Design review of a nanobody against a bacterial ADP-ribosyltransferase family protein

The target is a bacterial HYD1 signature containing ADP-ribosyltransferase family protein.

Target sequence: MAEDTDKNENPETLYHYTNAEGQKAILESQKLKPSLKEQNPQDARYGDGQYLTDIKPNTKSKPQISRALVGLPYHGARFSHYIEIDVKDLDVQEGRKHVYVVKNDEDLDLSERIVSSGENTK

Starting nanobody, numbered sequentially along the chain: DVQLQASGGGSVQAGGSLRLSCVASQNISNNMAAGWYRQVPGSQRERVALIIIDITTYAGSVEGRFTISRDNAKNSIYLQMNNLKPEDSAVYYCRANSSGSYWGQGTQVTVSS

The two are predicted to dock like this:
């Protein structure tokens, strides 16, 4: 584990972008499934866990979000909706610019962490 | 800071109804998560109901008996509690924002058999 200062430089809330069906499923279940390297290594490039971003809703278009998060602008349909999640006290690691991982191989319980949710309309 | 004032608690016999209200100090919108929680002394706080956008979720112990609703014009969140049982006795809290950072005052609900 890398040594760190007493200061946490990560944001207190981060966003999960998904499509409309994913938004509904997550809000109904109050759980966020991890990306697992064994299941899809491209979705878990920085290890098993919940992948989140600091990109605020309505500040980038869907192709811009797709390029930032997956490297290609063509996957914008995956980034039409957002869920803002309180990540205080979670093991959050930045993988690269805009990409954060909550290190976890199980579902993340969101029952006390959902702050807001909606459609990205830019 | 968001401040919430919960009210509407009281004593009722089993099978009765109560309606709880929670007024927030700042505007709440459909995009913000809003919910009701309850706590019996010596136990962990339990989520009872949550509303976000048009999606509502309930603890299994209250599903079919409790209804959460929201009136954005009144900056208020409600919990309609029907067919109350003694095990529903608790202090009820509301939250109109993120995790734990703002709990507001609770309101006591006491259901006698």
């Amino acid at each position: 584990m890398a040594e760190d200062t007493d200061k946490n430089e990560n944001p207190e809330t981060l966003y999960h972008y998904t499509n409309a069906e994913g938004q509904k499923a997550i809000l109904e279940s109050q759980k966020l499934k991890p990306s697992l390297k064994e299941q899809n290594p491209q979705d878990a490039r920085y290890g098993d866990g919940q992948y989140l971003t600091d990109i605020k809703p309505n500040t980038k278009s869907k192709p811009q979000i797709s390029r930032a998060l997956v490297g290609l602008p063509y996957h914008g349909a995956r980034f039409s909706h957002y869920i803002e999640i309180d990540v205080k006290d979670l093991d959050v690691q930045e993988g690269r610019k805009h990409v954060y991982v909550v290190k976890n191989d199980e579902d993340l319980d969101l029952s006390e962490r959902i702050v807001s949710s909606g459609e990205n309309t830019k | 800071d968001v401040q919430l004032q919960a009210s509407g608690g009281g004593s009722v016999q089993a099978g009765g109804s109560l309606r709880l209200s929670c007024v927030a100090s700042q505007n709440i919108s459909n995009n913000m998560a809003a919910g009701w929680y309850r706590q019996v002394p010596g136990s962990q706080r339990e989520r009872v109901a949550l509303i976000i956008i048009d999606i509502t979720t309930y603890a299994g112990s209250v599903e079919g008996r409790f209804t959460i609703s929201r009136d954005n014009a009144k900056n208020s969140i409600y919990l309609q509690m029907n067919n109350l049982k003694p095990e529903d006795s608790a202090v009820y809290y509301c939250r109109a924002n993120s995790s734990g950072s703002y709990w507001g005052q609770g309101t006591q609900v006491t259901v006698s058999s």

All structures and outcomes here are computed predictions, and none has been tested by experiment.

The first variant changes the binder's Thr57 to Val, in CDR2, and its predicted hold on the target is stronger. Threonine rests against target Glu28, whereas valine rests against target Gln30. The two side chains are similar in size, with a methyl replacing a hydroxyl, so the gain suggests that this spot prefers a nonpolar surface. This variant becomes the parent, the design on which further changes are made.

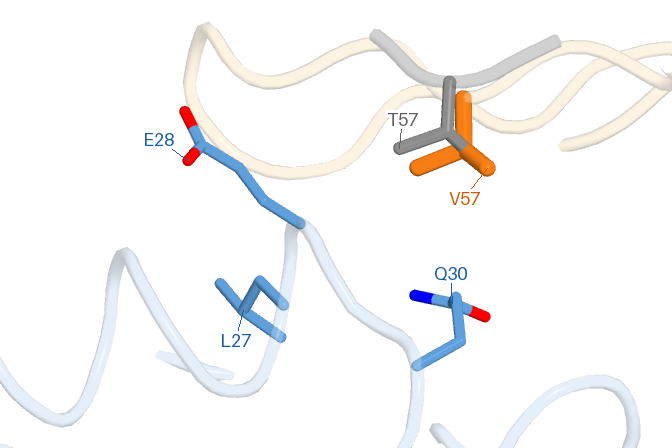
Thr57 to Val beside target Leu27, Glu28 and Gln30, with the old side chain gray, the new one orange and target residues blue. Dashes in these pictures mark polar contacts in a single prediction; some don't hold up in repeat predictions, and the text doesn't count them.

Changing Met32 to Asn, Ile55 to Val and Asn97 to Tyr is predicted to make the binder more potent than the parent. In CDR1, position 32 still only grazes target Val115 and Ser116. In CDR2, the shorter Val55 keeps target Leu27 and Glu28 but lets go of Lys24. In CDR3, Tyr97 lies against target Val115, which asparagine hardly reached. That added packing may help, though no change is tested alone. All three are carried forward.

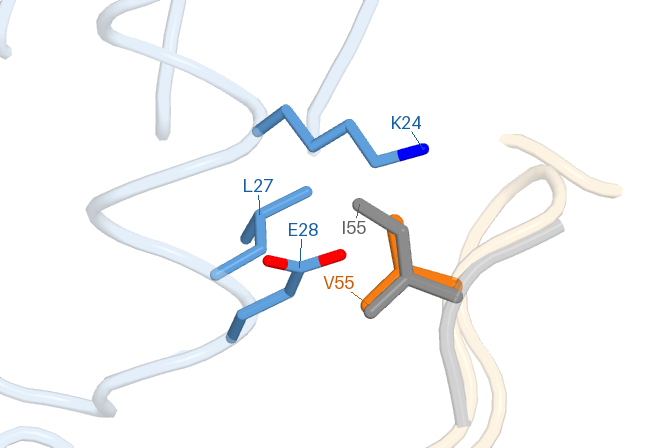
Ile55 to Val beside target Lys24, Leu27 and Glu28.

Leu50 to Lys, Ile52 to His and Ile53 to His, all in CDR2, seem highly unfavorable to predicted binding. In the parent, Leu50 brushes target Gln30, Ile52 sits against target Leu27, Ser116 and Ser117, and Ile53 also meets Ser117. The variant cannot be placed reliably on the target, so its contacts are unknown. Making this hydrophobic stretch polar is a plausible cause. The parent stays.

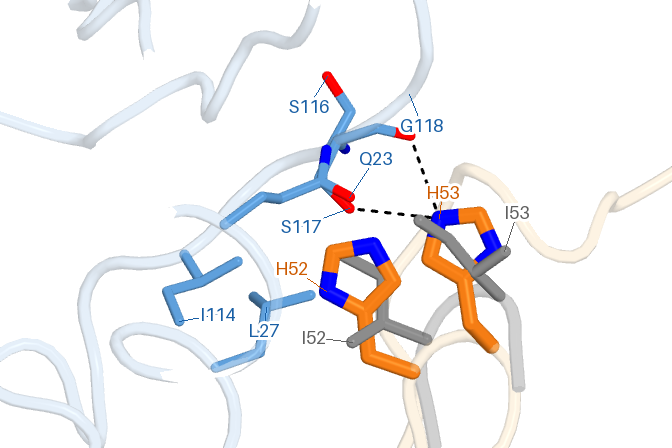
Ile52 to His and Ile53 to His near target Gln23, Leu27, Ile114, Ser116 and Ser117.

Binding after Asn31 to Gly, Ile53 to His and Tyr97 to Phe is predicted to be far weaker. In CDR1, Gly31 keeps the backbone pairing with target Ser117 but loses the hydrogen bond and packing that the asparagine side chain supplied there. His53 packs against Ser117 and bonds to its backbone, Phe97 still meets target Val115, and binder Asp54 gains a salt bridge to target Lys24. The new bonds evidently do not compensate, perhaps partly because glycine loosens the loop. The changes are dropped.

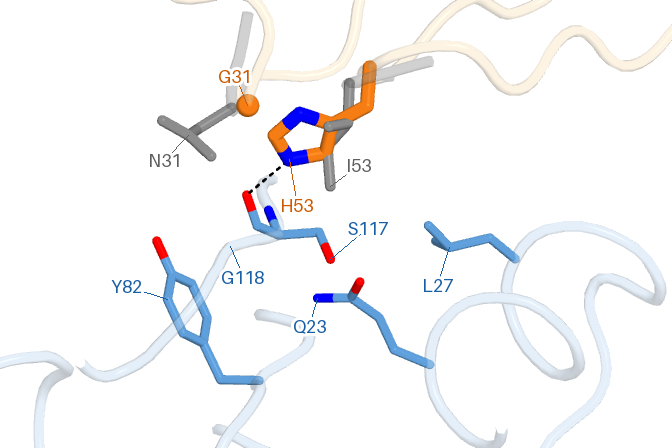
Asn31 to Gly and Ile53 to His near target Gln23, Leu27, Tyr82, Ser117 and Gly118.

With Asn31 to Tyr, Ile52 to Gln and Ile53 to Ser, the binder's modelled hold is far weaker. All three original residues touch target Ser117, and the variant has no dependable bound arrangement. A bulky ring at 31 and polar groups at 52 and 53 may disturb the same patch from both loops, but their effects cannot be separated. The parent is retained.

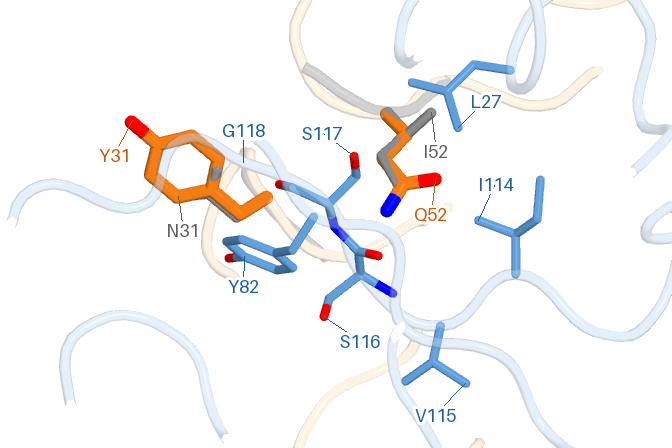
Asn31 to Tyr and Ile52 to Gln, laid onto the parent's pose, near target Leu27, Tyr82 and Ile114 through Gly118.

Ser98 to Leu, in CDR3, is expected to leave the binder about as potent as the parent. Neither side chain makes lasting contact with the target, so the extra hydrophobic surface probably has little to settle against. Ser98 stays.

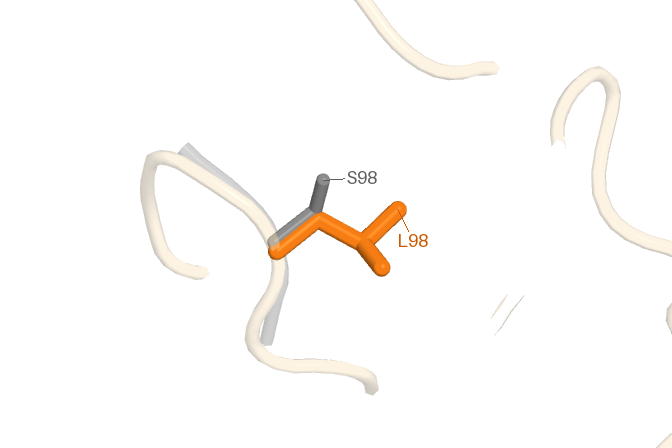
Ser98 to Leu, with no target residue close enough to be drawn.

Asn32 to Trp, Ile52 to Thr and Tyr97 to Phe appear very unfavorable to computed binding. No trustworthy pose emerges. In the parent, Asn32 skims target Val115 and Ser116, Tyr97 meets Val115, and Ile52 spans the target's helix at Leu27 and its strand at Ser116 and Ser117. The smaller, more polar threonine may bridge these poorly, although the other changes could also contribute. None is kept.

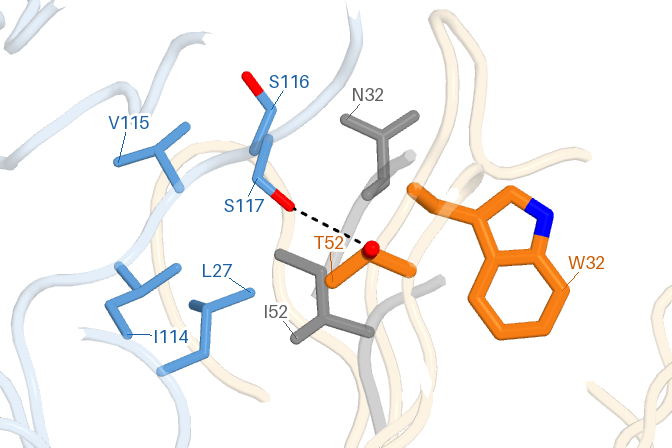
Ile52 to Thr and Asn32 to Trp near target Leu27 and Ile114 through Ser117.

After Asn32 to Met, Ile53 to Glu and Tyr97 to Ile, predicted binding is much weaker. Glu53 trades packing on target Ser117 for glancing contact with it and with target Gln23, Gly118 and Glu119. Met32 and Ile97 touch the target strand only faintly. Binder Asn31 gains a hydrogen bond to target Tyr82 but stops packing against Ser117, and binder Ile52 loses target Ser116. A negative charge near Glu119 may be part of this loosening. The parent stands.

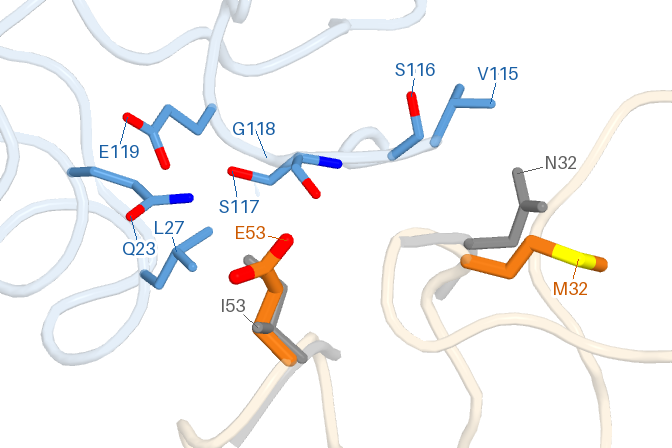
Ile53 to Glu and Asn32 to Met near target Gln23, Leu27 and Val115 through Glu119.

In the Tyr97 to Thr variant, the predicted hold is essentially unchanged. Threonine keeps the packing on target Val115 and adds a hydrogen bond to its backbone, as does binder Asn32. The binder's framework Tyr37 takes over contacts with target Ser111 from framework Arg47, while binder Asn31 loses its packing on target Ser117. Gains and losses seem to cancel, and an aromatic ring at 97 appears dispensable. The change is not adopted.

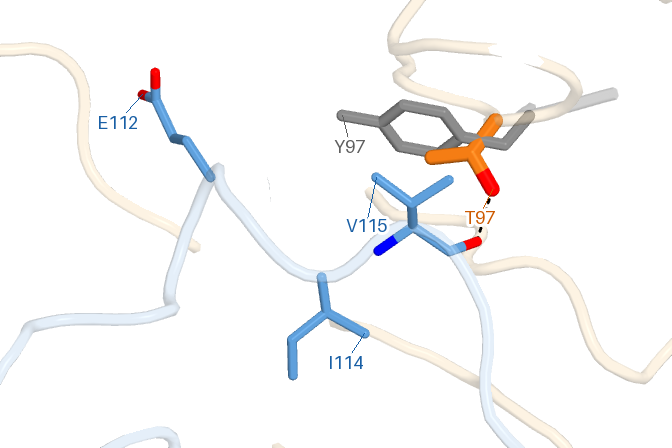
Tyr97 to Thr beside target Glu112, Ile114 and Val115.

Ala34 to Arg, Ile53 to Leu and Tyr97 to Arg are predicted to render the binder more potent than the parent. Arg97 still lies against target Val115, and it adds a salt bridge to target Asp86 and a hydrogen bond to the backbone of target Glu112. Arginine suits such a site, with a long stem for packing and a charged tip for polar partners. Leu53 preserves the contact with target Ser117, and position 34, in CDR1, has no stable contact before or after. Arg97 is thus the likeliest contributor, though it is not isolated. This variant becomes the parent.

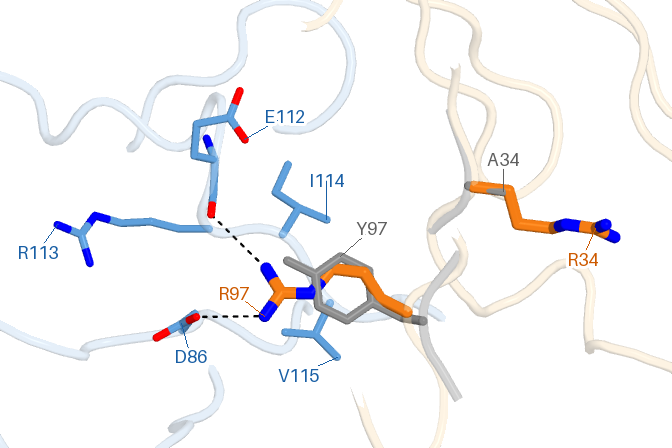
Tyr97 to Arg and Ala34 to Arg, shown with target Asp86 and Glu112 through Val115.

Asn31 to Asp, Leu50 to Lys and Arg97 to Asn seem strongly unfavorable to modelled binding. Asn97 keeps target Val115 and bonds to the backbone of target Ile114, but arginine's links to Asp86 and Glu112 are gone. Asp31 gives up the side-chain bond to target Ser117 for one to target Tyr82. Lys50 bonds to target Gln30 and Ser111, while binder Arg47 exchanges its Gln30 bond for a salt bridge to target Glu112. The new polar contacts may not repay the cost of stripping water from charged groups. The changes are discarded.

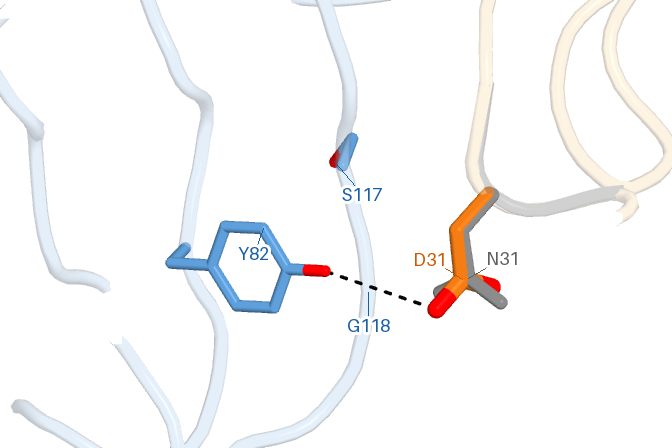
Asn31 to Asp beside target Tyr82, Ser117 and Gly118.

Binding after Asn32 to His, Val57 to Ile and Ser98 to Ala is computed to be about the same. His32 now rests on target Ser116, Ile57 reaches target Glu28 as well as Gln30, and Ala98 grazes target Val115 as serine did. The contacts do not explain why the extra packing brings no gain. The parent is kept.

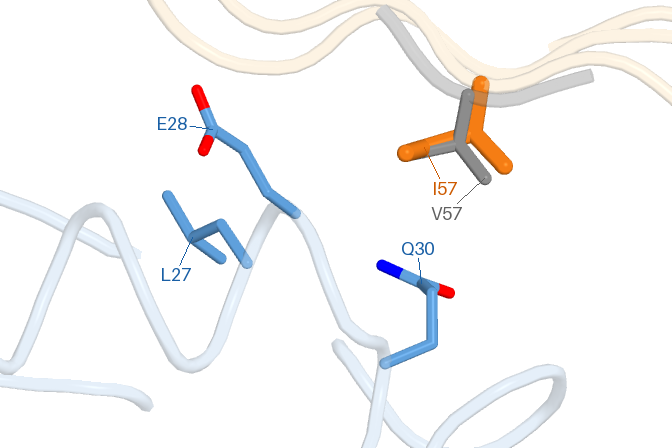
Val57 to Ile beside target Leu27, Glu28 and Gln30.

With Asn31 to Lys, Leu50 to Phe and Arg97 to Ser, the binder's expected hold is about unchanged. Lys31 retains backbone pairing and packing with target Ser117 but lacks the side-chain bond, and Ser97 keeps only the packing on target Val115. Meanwhile Phe50 settles against target Gln30 and Ile114, and binder Ala33 also meets Ile114. New nonpolar contact may offset the lost polar bonds, so the salt bridge to target Asp86 is not essential in every setting. The parent remains.

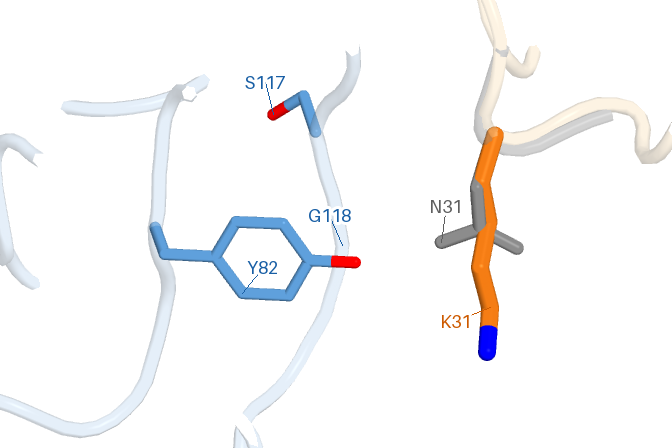
Asn31 to Lys beside target Tyr82, Ser117 and Gly118.

Asn31 to Arg, Val57 to Pro and Arg97 to Leu are predicted to make the binder less potent. Arg31 holds target Ser117 through the backbone alone, Pro57 touches target Glu28 and Gln30, and Leu97 meets target Val115 without arginine's polar bonds. Nearby, binder Arg47 loses its bonds to target Gln30 and Ser111, binder Tyr37 switches from target Glu112 to Ser111, and binder Arg45 and Arg95 gain links to Glu112. This rearrangement apparently falls short of replacing what is lost, and the variant is set aside.

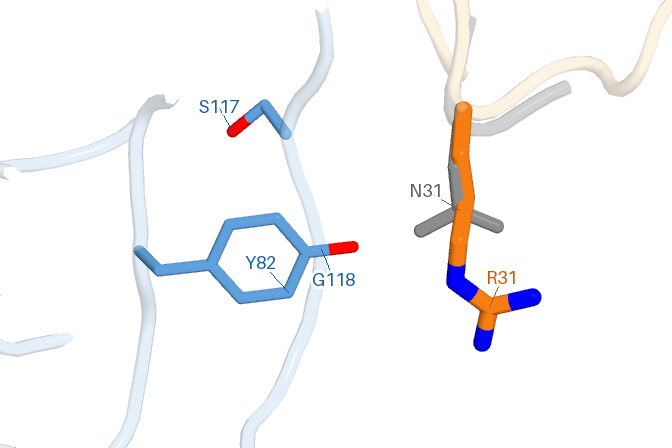
Asn31 to Arg beside target Tyr82, Ser117 and Gly118.

Placed in the parent, Asn32 to Tyr, Ala33 to Leu and Arg97 to Ile look highly unfavorable to predicted binding. The binder shifts on the target. Leu33 loses the backbone pairing with target Val115, binder Asn31 loses its bonds and packing with target Ser117, and Tyr32 and Ile97 only skim the strand, with no salt bridge to target Asp86. Binder Arg34 instead bonds to the backbone of target Ile114 and Val115. Leucine may be too large at 33 for CDR1 to stay aligned with the strand, though it is not tested alone. Nothing is carried forward.

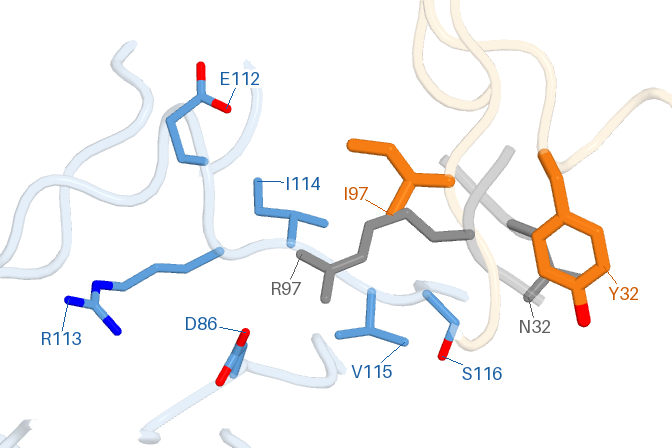
Arg97 to Ile and Asn32 to Tyr near target Asp86 and Glu112 through Ser116.

After Asn30 to Asp, Val57 to Ile and Ser98 to Ala, modelled binding is about the same. Binder position 30, in CDR1, has no persistent contact with either side chain, and position 98 still only brushes target Val115. Ile57 again adds target Glu28 to its contact with target Gln30, with no evident benefit, which suggests that valine is already large enough. The parent stays.

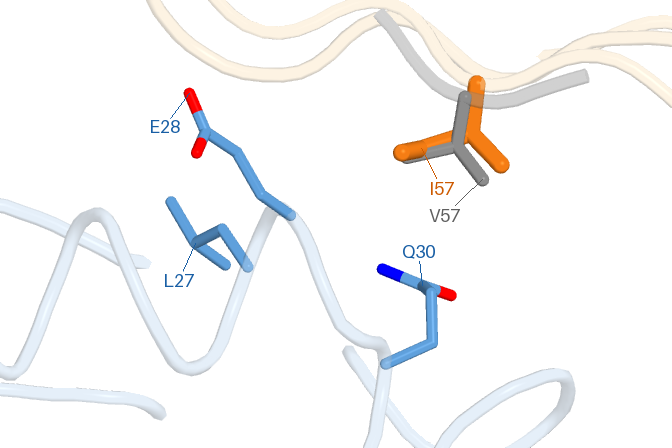
Val57 to Ile, shown with target Leu27, Glu28 and Gln30.

In the variant with Asn30 to Val, Ser98 to Leu and Ser99 to Asp, the predicted hold is much the same. Binder positions 30 and 99 form no stable contact before or after, and Leu98, like serine, hardly reaches target Val115. Their place at the margin probably explains why they tolerate different size and charge. These changes are not kept.

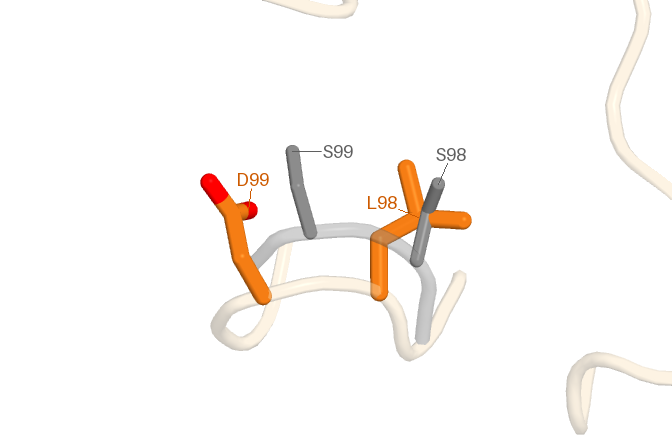
Ser98 to Leu and Ser99 to Asp, with no target residue close enough to be drawn.

Val57 to Gly is expected to leave the binder less potent than the parent. Without a side chain, position 57 no longer meets target Gln30, and binder Tyr37 also loses its hydrogen bond to target Glu112. This single change supports a role for packing at 57, although glycine's flexibility may add to the loss. Val57 is retained.

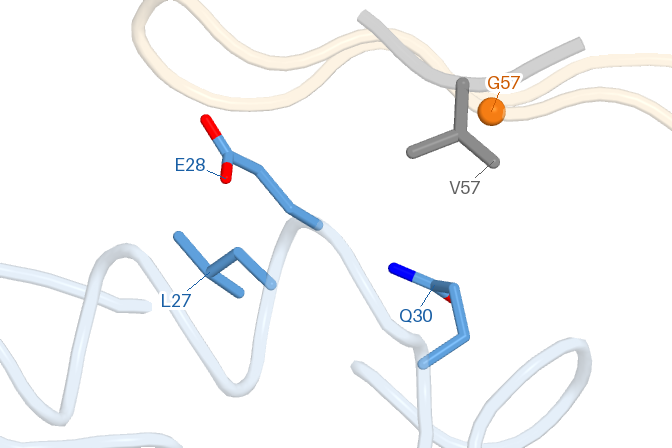
Val57 to Gly beside target Leu27, Glu28 and Gln30.

The best design overall is the parent formed by adding Ala34 to Arg, Ile53 to Leu and Tyr97 to Arg. It differs from the start by Asn32, Arg34, Leu53, Val55, Val57 and Arg97. Its predicted binding is far better than that of the starting design, and its interface is modelled with confidence.

Final sequence: DVQLQASGGGSVQAGGSLRLSCVASQNISNNNARGWYRQVPGSQRERVALIILDVTVYAGSVEGRFTISRDNAKNSIYLQMNNLKPEDSAVYYCRARSSGSYWGQGTQVTVSS

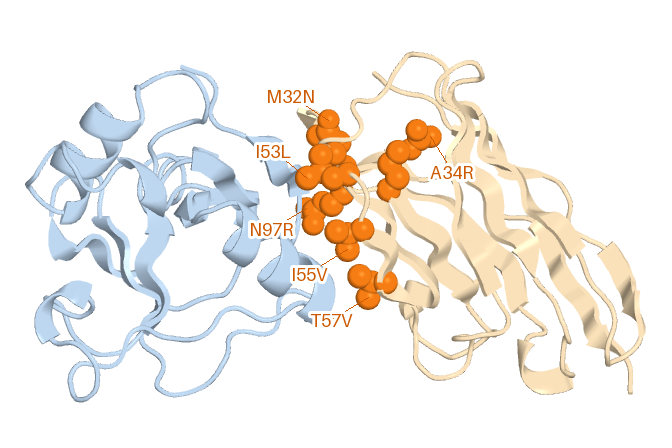
The whole final complex, with the target pale blue, the binder pale orange and the side chains that differ from the start as orange spheres.

The predictions favor a binder whose CDR1 pairs with the target's strand, backbone to backbone, from binder Asn31 to target Ser117 and from binder Ala33 to target Val115. Asparagine at 31 adds a side-chain bond and packing, although lysine is tolerated in one combination, and a small residue looks safest at 33. In CDR2 they favor aliphatic side chains: Ile52 between target Leu27 and the strand, Leu53 on target Ser117, Val55 on target Leu27 and Glu28, and valine or isoleucine at 57 against target Gln30. The evidence is most direct at 57, where single changes show both a gain and a loss.

Toward the target's acidic residues, the favored design offers positive charge and hydrogen bonds. Binder Arg97 pairs with target Asp86, binder Arg95 and Tyr37 engage target Glu112, and nearby binder Arg47 bonds to target Gln30 and Ser111. Position 97 can take other side chains in some settings, and all the tolerated replacements keep the packing on target Val115. Binder positions 30, 98 and 99 accept changes with little predicted effect. The predictions argue against glycine at 57 and, less directly because the changes came in groups, against polar or charged residues at 52 and 53, bulk at 33, and changes that add polar contacts elsewhere while weakening those with target Ser117.